Designing a minibinder against a TerB family protein

The target was a TerB family tellurite resistance protein from Thiocapsa imhoffii, possibly a single domain of it. Its binding site combined hydrophobic helix surfaces, a cluster of aspartates and two loops with exposed backbone. The binder had 81 residues and three helices.

Target sequence: MAEIKTAAENSPEAILRVICLFIISDGEVNDAELQALDDLGVFERFGVDRDGFAAIFDGYCDDLIEHAGTARFVGLADPEWVDAILAPITDRVARRTLARMLLLLARSDGFFADAELMIYRQLLDRWSIEVDSLADPD

Starting binder: KKKKREITDEEEKEILDELEDIYKELLEKKNLSEEEKEEFFEKASEIYKEYENKYRRKKGGGGDISLIKYIYVQILVLLSL

Here is the predicted structure of the unmutated complex.
């Protein structure tokens, strides 16, 4: 059986864990990254402050460390890990909102890593989103 | 059976220095073989495992993430690429 923890369906924690997946592949969570999340309205939208997000991120890191140990080192692009993070998000509007926010976040730090692109493509595929459609109304 | 205790600032710095050296070395390398990835993972995980087994987690005000945990996660991220 899979040992990867999942958050509650469509919960703020589940949504923020998707954001964690993406920003940690960028290499660093620092004051600039937290400010970018705040500027995009992430904290306000999901009703968390920086401490609340930090707690979710800390738990995400614990889960990642445990997964890496069990799987003998399997990375962020591992489909099993990505699937577990994405699976609790089932609401169509939430999925599309997240896809838009992640795209804006990737541009805001001025660096687009190959790992981020690989993860984003998995997200679009698993959620059946065509990137051109993200400009369309929900 | 040994009990976990609080880490001293000097002990924390030593652990951070070891992990940062691994992290910096990984940043410089390209196209690691699976064998090289395994070697880096073994080295880093042994350091982190010893830290986790020996020291109690710091009680951080404001929800800050341990720097040791953060650097270790960054090593895992680099190895996943």
């Amino acid at each position: 059986m899979a040992e990867i923890k999942t958050a509650a369906e469509n919960s703020p924690e589940a949504i923020l864990r998707v954001i964690c997946l993406f920003i940690i592949s960028d290499g660093e969570v620092n004051d600039a990254e937290l400010q970018a999340l705040d500027d995009l309205g992430v904290f306000e939208r999901f009703g968390v402050d920086r401490d609340g997000f930090a707690a979710i991120f800390d738990g995400y890191c614990d889960d990642l460390i445990e997964h890496a140990g069990t799987a003998r080192f399997v990375g962020l692009a591992d489909p099993e890990w990505v699937d577990a993070i994405l699976a609790p998000i089932t609401d169509r509007v939430a999925r599309r909102t997240l896809a838009r926010m992640l795209l804006l976040l990737a541009r805001s730090d001025g660096f687009f890593a190959d790992a981020e692109l690989m993860i984003y493509r998995q997200l679009l595929d698993r959620w059946s989103i065509e990137v051109d459609s993200l400009a369309d109304p929900d | 059976k040994k009990k976990k205790r609080e880490i001293t600032d000097e002990e924390e710095k030593e652990i951070l220095d070891e992990l940062e050296d691994i992290y910096k070395e990984l940043l410089e390398k390209k196209n690691l073989s699976e064998e090289e990835k395994e070697e880096f993972f073994e080295k880093a995980s042994e350091i982190y495992k010893e830290y986790e087994n020996k020291y109690r987690r710091k009680k951080g005000g404001g929800g800050d993430i341990s720097l040791i945990k953060y650097i270790y996660v960054q090593i895992l991220v680099l190895l996943s690429l």

All structures and changes in binding were predicted, not measured. Each mutant was built on the best design so far, the incumbent, and compared with it. Mutations always refer to the binder.

At the start, the binder's third helix made most of the contacts. Its Val73 sat against target Ile24, Cys61 and Ile65, and its Tyr70 hydrogen-bonded to the backbone of target Gly27, Glu28 and Val29. Binder Lys69, with Arg57 from the preceding loop, formed salt bridges to target Asp58 and Asp62.

Against the incumbent, the Glu38Tyr/Arg57Gly/Ser80Leu mutant was predicted to lose on affinity. Tyr38, in the binder's second helix, gained contact with target Phe73, and Leu80 kept the serine's partners, target Phe73 and Gly75. Gly57 gave up both salt bridges, and binder Tyr70 lost its bond to target Gly27. The polar losses may have mattered, but no mutation was tested alone.

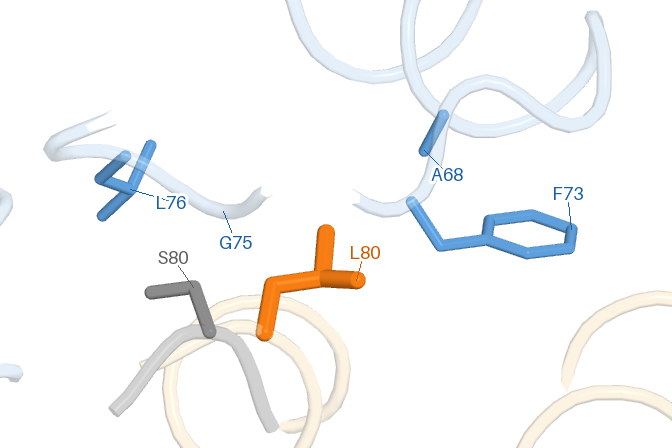
Ser80Leu near target Ala68, Phe73, Gly75 and Leu76, with the old side chain gray, the new one orange and target residues blue. Each close-up shows one of several predicted models, with close polar atoms joined by dashes; the text follows the consensus of the predictions, so the two can differ.

The Gly63Asn/Tyr70Phe form was predicted to grip the target about as tightly. Without a hydroxyl, Phe70 lost all three backbone hydrogen bonds, yet still lay against target Glu28, Val29 and Phe57. Asn63, in the binder's loop, reached target Arg50 and Asp51. Unless that compensated, packing apparently mattered more than hydrogen bonding at position 70.

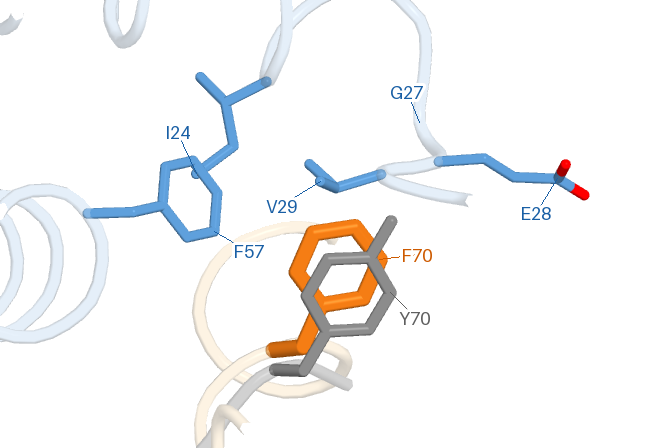
Tyr70Phe among target Ile24, Gly27, Glu28, Val29 and Phe57.

Introducing Phe41Tyr/Tyr70Leu/Tyr72Phe was predicted to raise binding, and this mutant became the incumbent. Leu70 dropped the hydrogen bonds but kept target Val29 and Phe57, nonpolar partners that suit leucine. Phe72 stayed on target Ile65. In the second helix, Tyr41 only grazed target Ala68 and Gly69, whereas phenylalanine had rested on target Ala68 and Phe73. These sparser contacts did not explain the gain.

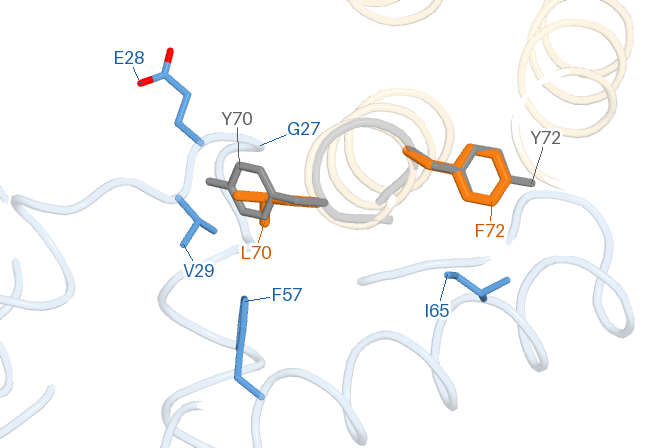
Tyr70Leu and Tyr72Phe with target Gly27, Glu28, Val29, Phe57 and Ile65.

Benchmarked against the incumbent, Ser33Thr/Ser80Ala/Leu81Gln ranked about equally for predicted binding. Position 33 stayed off the interface, Ala80 loosened the contact with target Val74, and Gln81 let go of target Ala115. The binder's tail seemed to contribute little packing, although small gains elsewhere may have masked a cost.

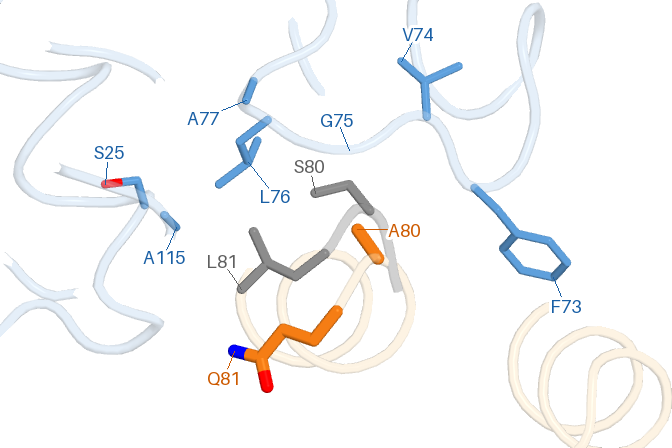
Ser80Ala and Leu81Gln near target Ser25, Phe73, Val74, Gly75 and Ala115.

The Arg57Asn/Lys69Gln/Phe72Val mutant lost to the incumbent on predicted affinity. The binder settled into a different pose, with Gln69 bonded to the backbone of target Gly27 and the smaller Val72 off target Ile65. Both positive charges that had paired with target Asp58 and Asp62 were gone, plausibly removing an anchor for the original orientation.

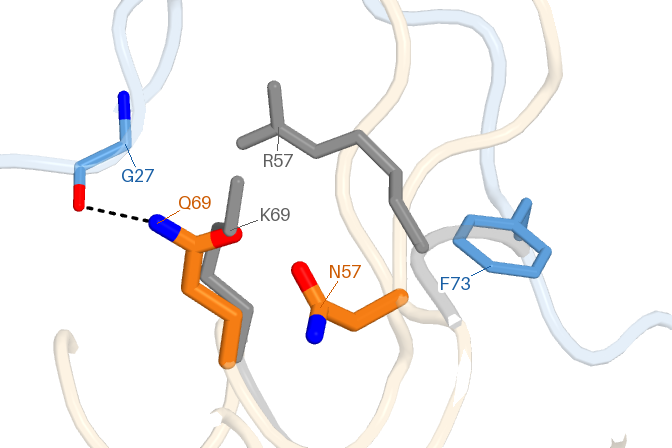
Lys69Gln and Arg57Asn with target Gly27 and Phe73, the old binder laid onto the new pose.

The Lys37Glu/Gly62Lys/Val73Met form was predicted to grip far less tightly. It could not be placed reliably, so its contacts were unknown. Binder Lys37 and Gly62 had only skimmed the target, while Val73 had nestled among target Ile24, Cys61 and Ile65. The longer methionine was therefore the natural suspect.

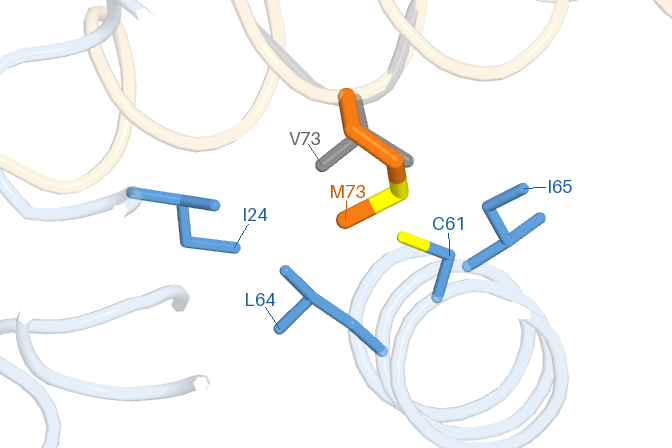
Val73Met laid onto the earlier design's pose, among target Ile24, Cys61, Leu64 and Ile65.

Introducing Glu38Pro/Arg57Tyr/Leu81Tyr was expected to leave binding essentially intact. Pro38 kept touching target Phe73 but lost the salt bridge to target Arg72, and Tyr57 forfeited those to target Asp58 and Asp62. Tyr81 retained target Ala115 and added a hydrogen bond to the backbone of target Ser25. Either that offset the losses, or these salt bridges were worth little.

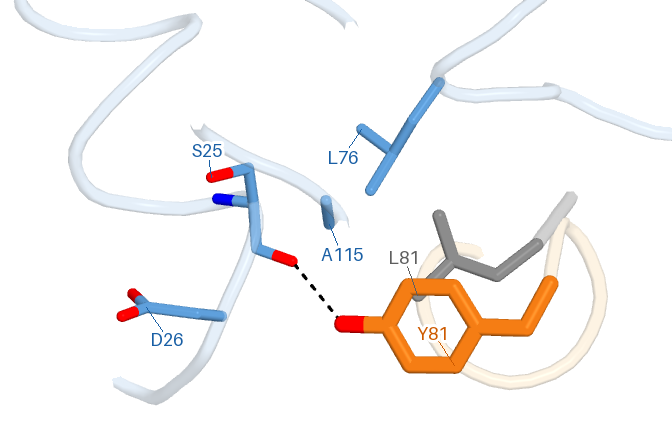
Leu81Tyr near target Ser25, Asp26, Leu76 and Ala115.

Benchmarked against the incumbent, Lys2Pro/Leu76Ile/Leu81Gln ranked higher for predicted binding and replaced it. Pro2 made no lasting contact, and Gln81 merely brushed target Ser25 and Ala115. Ile76, in the third helix, met target Ile65 and Ala68 just as leucine had. Its branching nearer the backbone may have fitted that surface better, but the unchanged partners could not confirm this.

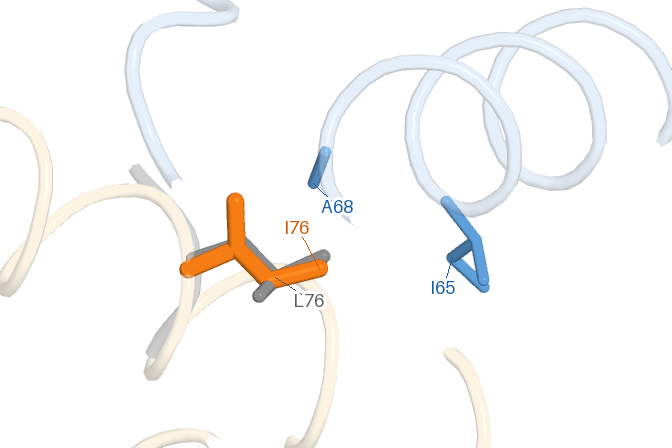
Leu76Ile against target Ile65 and Ala68.

Against the incumbent, Arg57Lys/Gly63Ser/Ile76Phe lost heavily on predicted affinity. Lys57 bridged only to target Asp58, and Ser63 lost the glycine's backbone hydrogen bond to target Asp51. Phe76 left target Ile65 and spread across target Leu64, Ala68, Phe73 and Leu76. The ring may have been too bulky to seat well despite touching more residues.

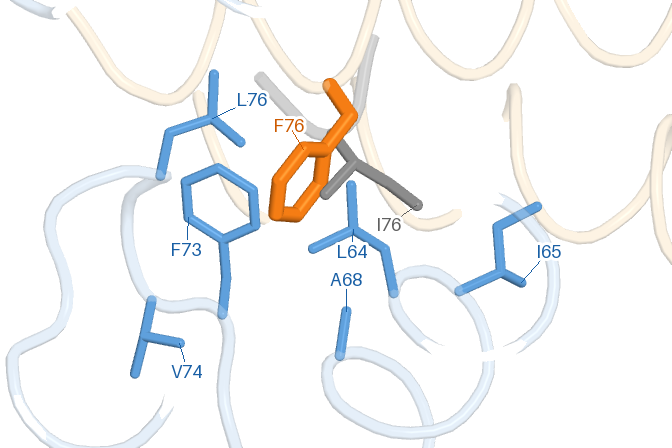
Ile76Phe among target Leu64, Ile65, Ala68, Phe73, Val74 and Leu76.

The Tyr41Phe/Ile76Leu/Ser80Ala form was predicted to grip less tightly. Phe41 added target Ala68 to the tyrosine's contact with target Phe73, Leu76 kept the same partners, and Ala80 lost a hydrogen bond to the backbone of target Phe73. Two of these mutations reversed changes from earlier winners, hinting that Tyr41, Ile76 or both were useful.

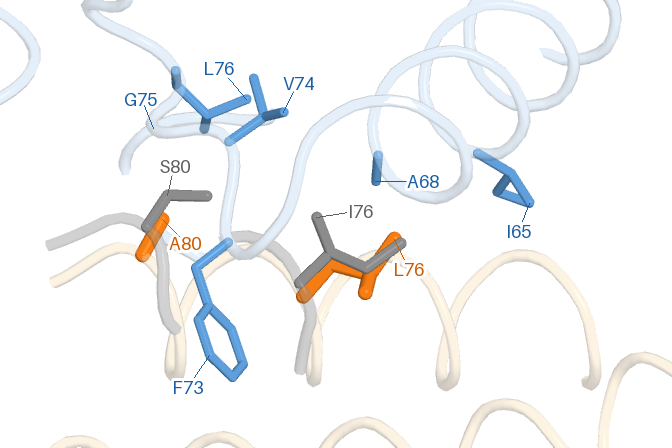
Ser80Ala and Ile76Leu with target Ile65, Ala68 and the loop from Phe73 to Leu76.

Introducing Lys1Ser/Ser66Asn was predicted to raise binding, and both mutations were carried forward. Position 1 stayed clear of the target. Asn66, just before the third helix, lightly touched target Asp58, which serine had not reached, and binder Lys69 gained packing against target Asp62. Asparagine may have steadied the start of the helix beside these acids.

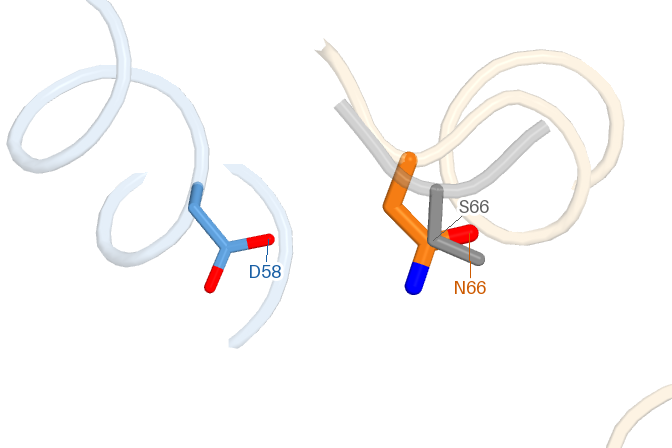
Ser66Asn beside target Asp58.

Benchmarked against the incumbent, Gly61Ser/Ser80Ala ranked about level for predicted binding. Loop position 61 stayed off the target. Ala80 traded a hydrogen bond to the backbone of target Val74 for packing against target Phe73 and Val74, and binder Gly63 lost its bond to target Asp51. Neither bond appeared essential.

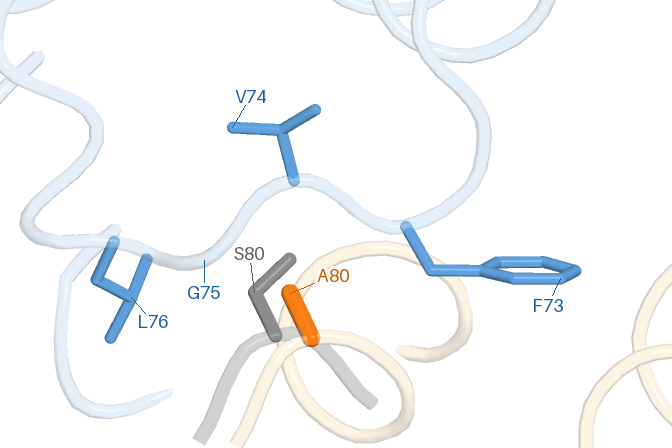
Ser80Ala beside target Phe73, Val74, Gly75 and Leu76.

Against the incumbent, Tyr41Phe/Gln81Val was predicted to lose on affinity. Phe41 again touched both target Ala68 and Phe73, while Val81 lost the glutamine's faint contacts with target Leu76 and Ala115. A second loss involving Phe41 pointed toward a preference for tyrosine, though the contacts offered no reason for it.

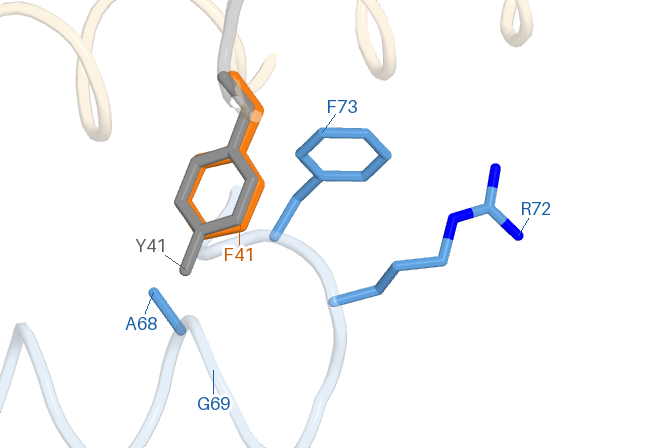
Tyr41Phe near target Ala68, Gly69, Arg72 and Phe73.

The Glu10Lys/Ser80Ala form was expected to grip about as tightly. The charge reversal lay in the first helix, off the interface. Ala80 lost the bond to target Val74 and only skimmed that loop, again suggesting that the serine hydroxyl was optional.

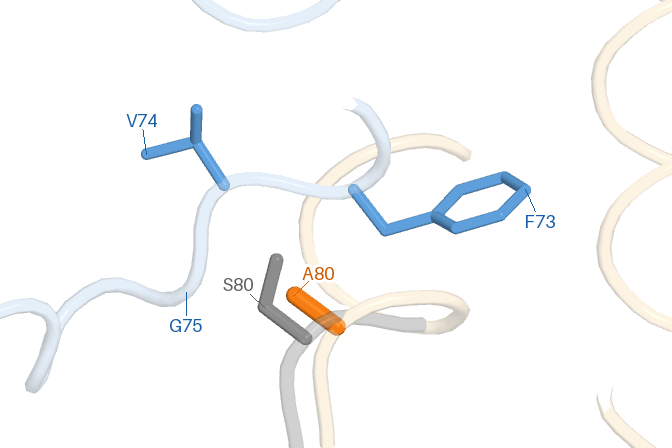
Ser80Ala with target Phe73, Val74 and Gly75.

Introducing Gly63His/Asn66Arg/Val73Leu was predicted to lower binding sharply. No trustworthy pose emerged. Binder Gly63 had bonded to target Asp51 and Asn66 had grazed target Asp58, so the bulkier loop could have contributed. Still, this was the second collapse with a larger residue at binder position 73.

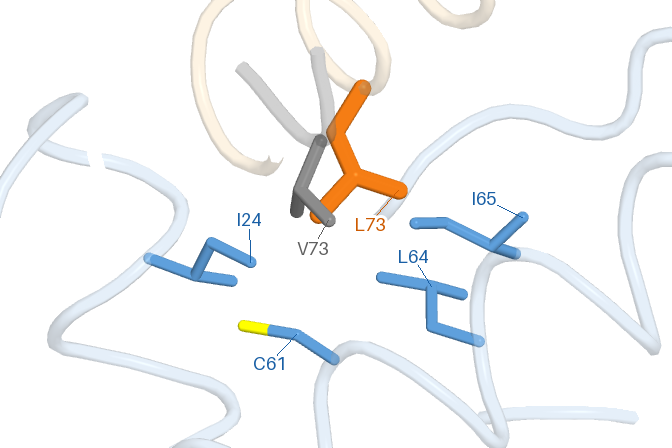
Val73Leu among target Ile24, Cys61, Leu64 and Ile65.

Benchmarked against the incumbent, Tyr48Gln/Val73Ile ranked far lower for predicted binding. Gln48, in the second helix, nearly lost the tyrosine's contact with target Ile65. Ile73 kept the valine's partners and added target Leu64, but binder Leu70 came off target Phe57 and binder Ile65 off target Ala54. One extra carbon may have propped the helix away, though losing the tyrosine ring could also have hurt.

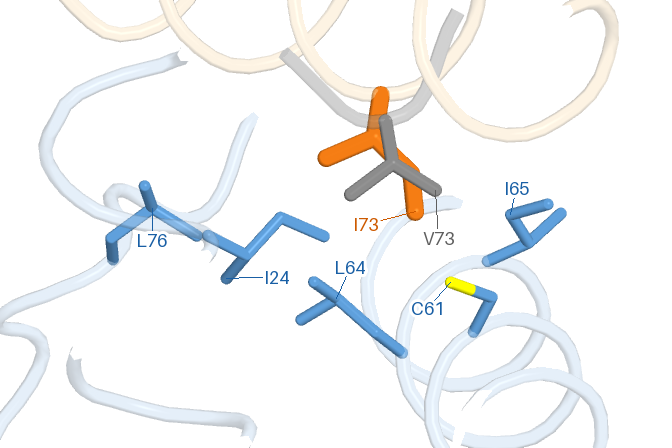
Val73Ile among target Ile24, Cys61, Leu64, Ile65 and Leu76.

Against the incumbent, Lys43Arg/Ala44Ser/Ser80Ala roughly tied on predicted affinity. Positions 43 and 44, in the second helix, made no lasting target contact before or after. Ala80 once more replaced the serine's hydrogen bond with packing on target Phe73 and Val74, apparently an even exchange.

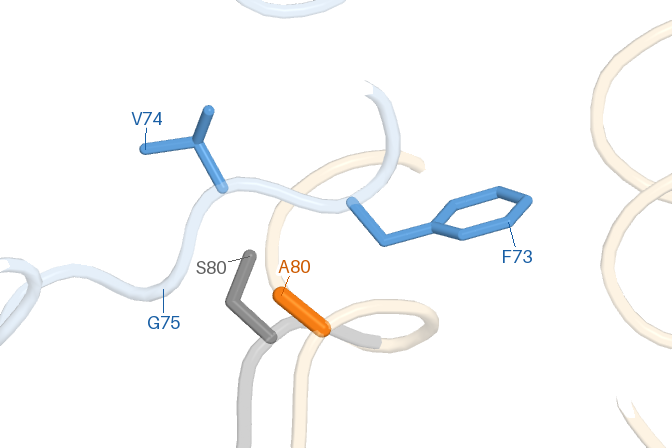
Ser80Ala next to target Phe73, Val74 and Gly75.

The Glu34Asn/Phe72Tyr/Ser80Thr form was predicted to grip about as tightly. Asn34 lost a marginal contact with target Phe73, and Thr80 lay against target Phe73 and Gly75 without the serine's bond. Tyr72 stayed on target Ile65, suggesting that either aromatic ring served there.

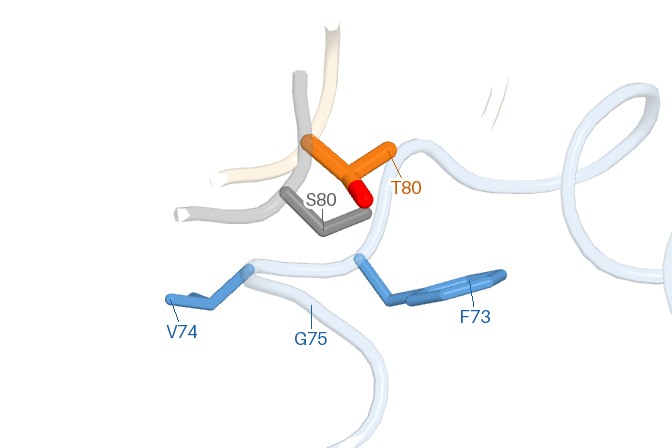
Ser80Thr with target Phe73, Val74 and Gly75.

Introducing Lys37Trp/Gly63Arg was expected to leave binding largely intact. Trp37 left target Phe73 and only brushed target Arg72, and binder Tyr41 also lost target Phe73. Arg63 exchanged the backbone bond to target Asp51 for glancing contacts with target Asp51 and Ala54. Both positions seemed peripheral enough to accept large side chains.

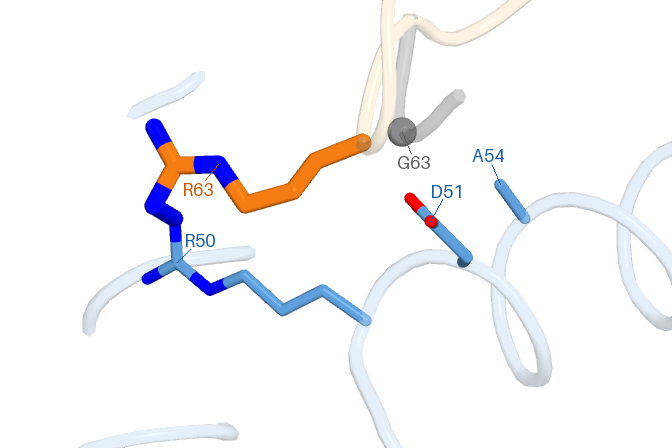
Gly63Arg near target Arg50, Asp51 and Ala54.

The best design overall was thus the incumbent carrying Lys1Ser/Lys2Pro/Phe41Tyr/Ser66Asn/Tyr70Leu/Tyr72Phe/Leu76Ile/Leu81Gln. It was predicted to bind far better than the start, with a confidently modelled interface.

Final binder: SPKKREITDEEEKEILDELEDIYKELLEKKNLSEEEKEEFYEKASEIYKEYENKYRRKKGGGGDINLIKLIFVQIIVLLSQ

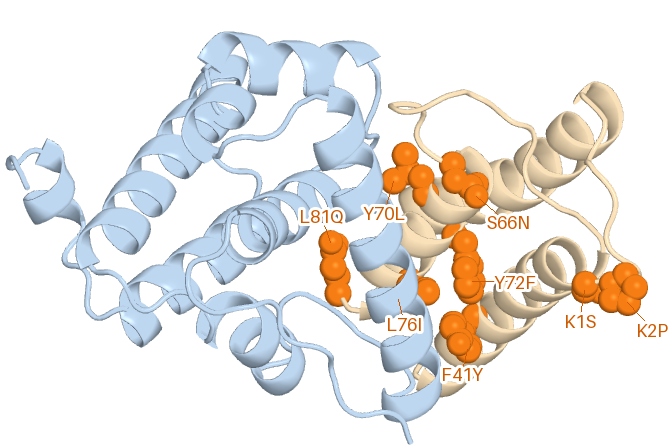
The final complex, with the target pale blue, the binder pale orange and side chains that differ from the start as orange spheres.

The predictions favored a closely fitted hydrophobic face on the binder's third helix, though every inference rested on combined mutations. They favored Val73 against target Ile24, Cys61 and Ile65, Leu70 on target Val29 and Phe57, and Ile76 on target Ile65 and Ala68. Aromatic rings at binder positions 48 and 72 covered target Ile65, and tyrosine was preferred at binder position 41, near target Phe73. Around this core, the best design paired its Lys69 with target Asp58 and Asp62, placed its Asn66 nearby, and bonded its Gln74 to the backbone of target Gly27.

The predictions disfavored mutants that enlarged binder Val73, put a ring at position 76, or stripped the positive charge from positions 57 and 69 together. Hydroxyls at binder positions 70 and 80 appeared dispensable, and extra contacts were no guarantee of better predicted binding.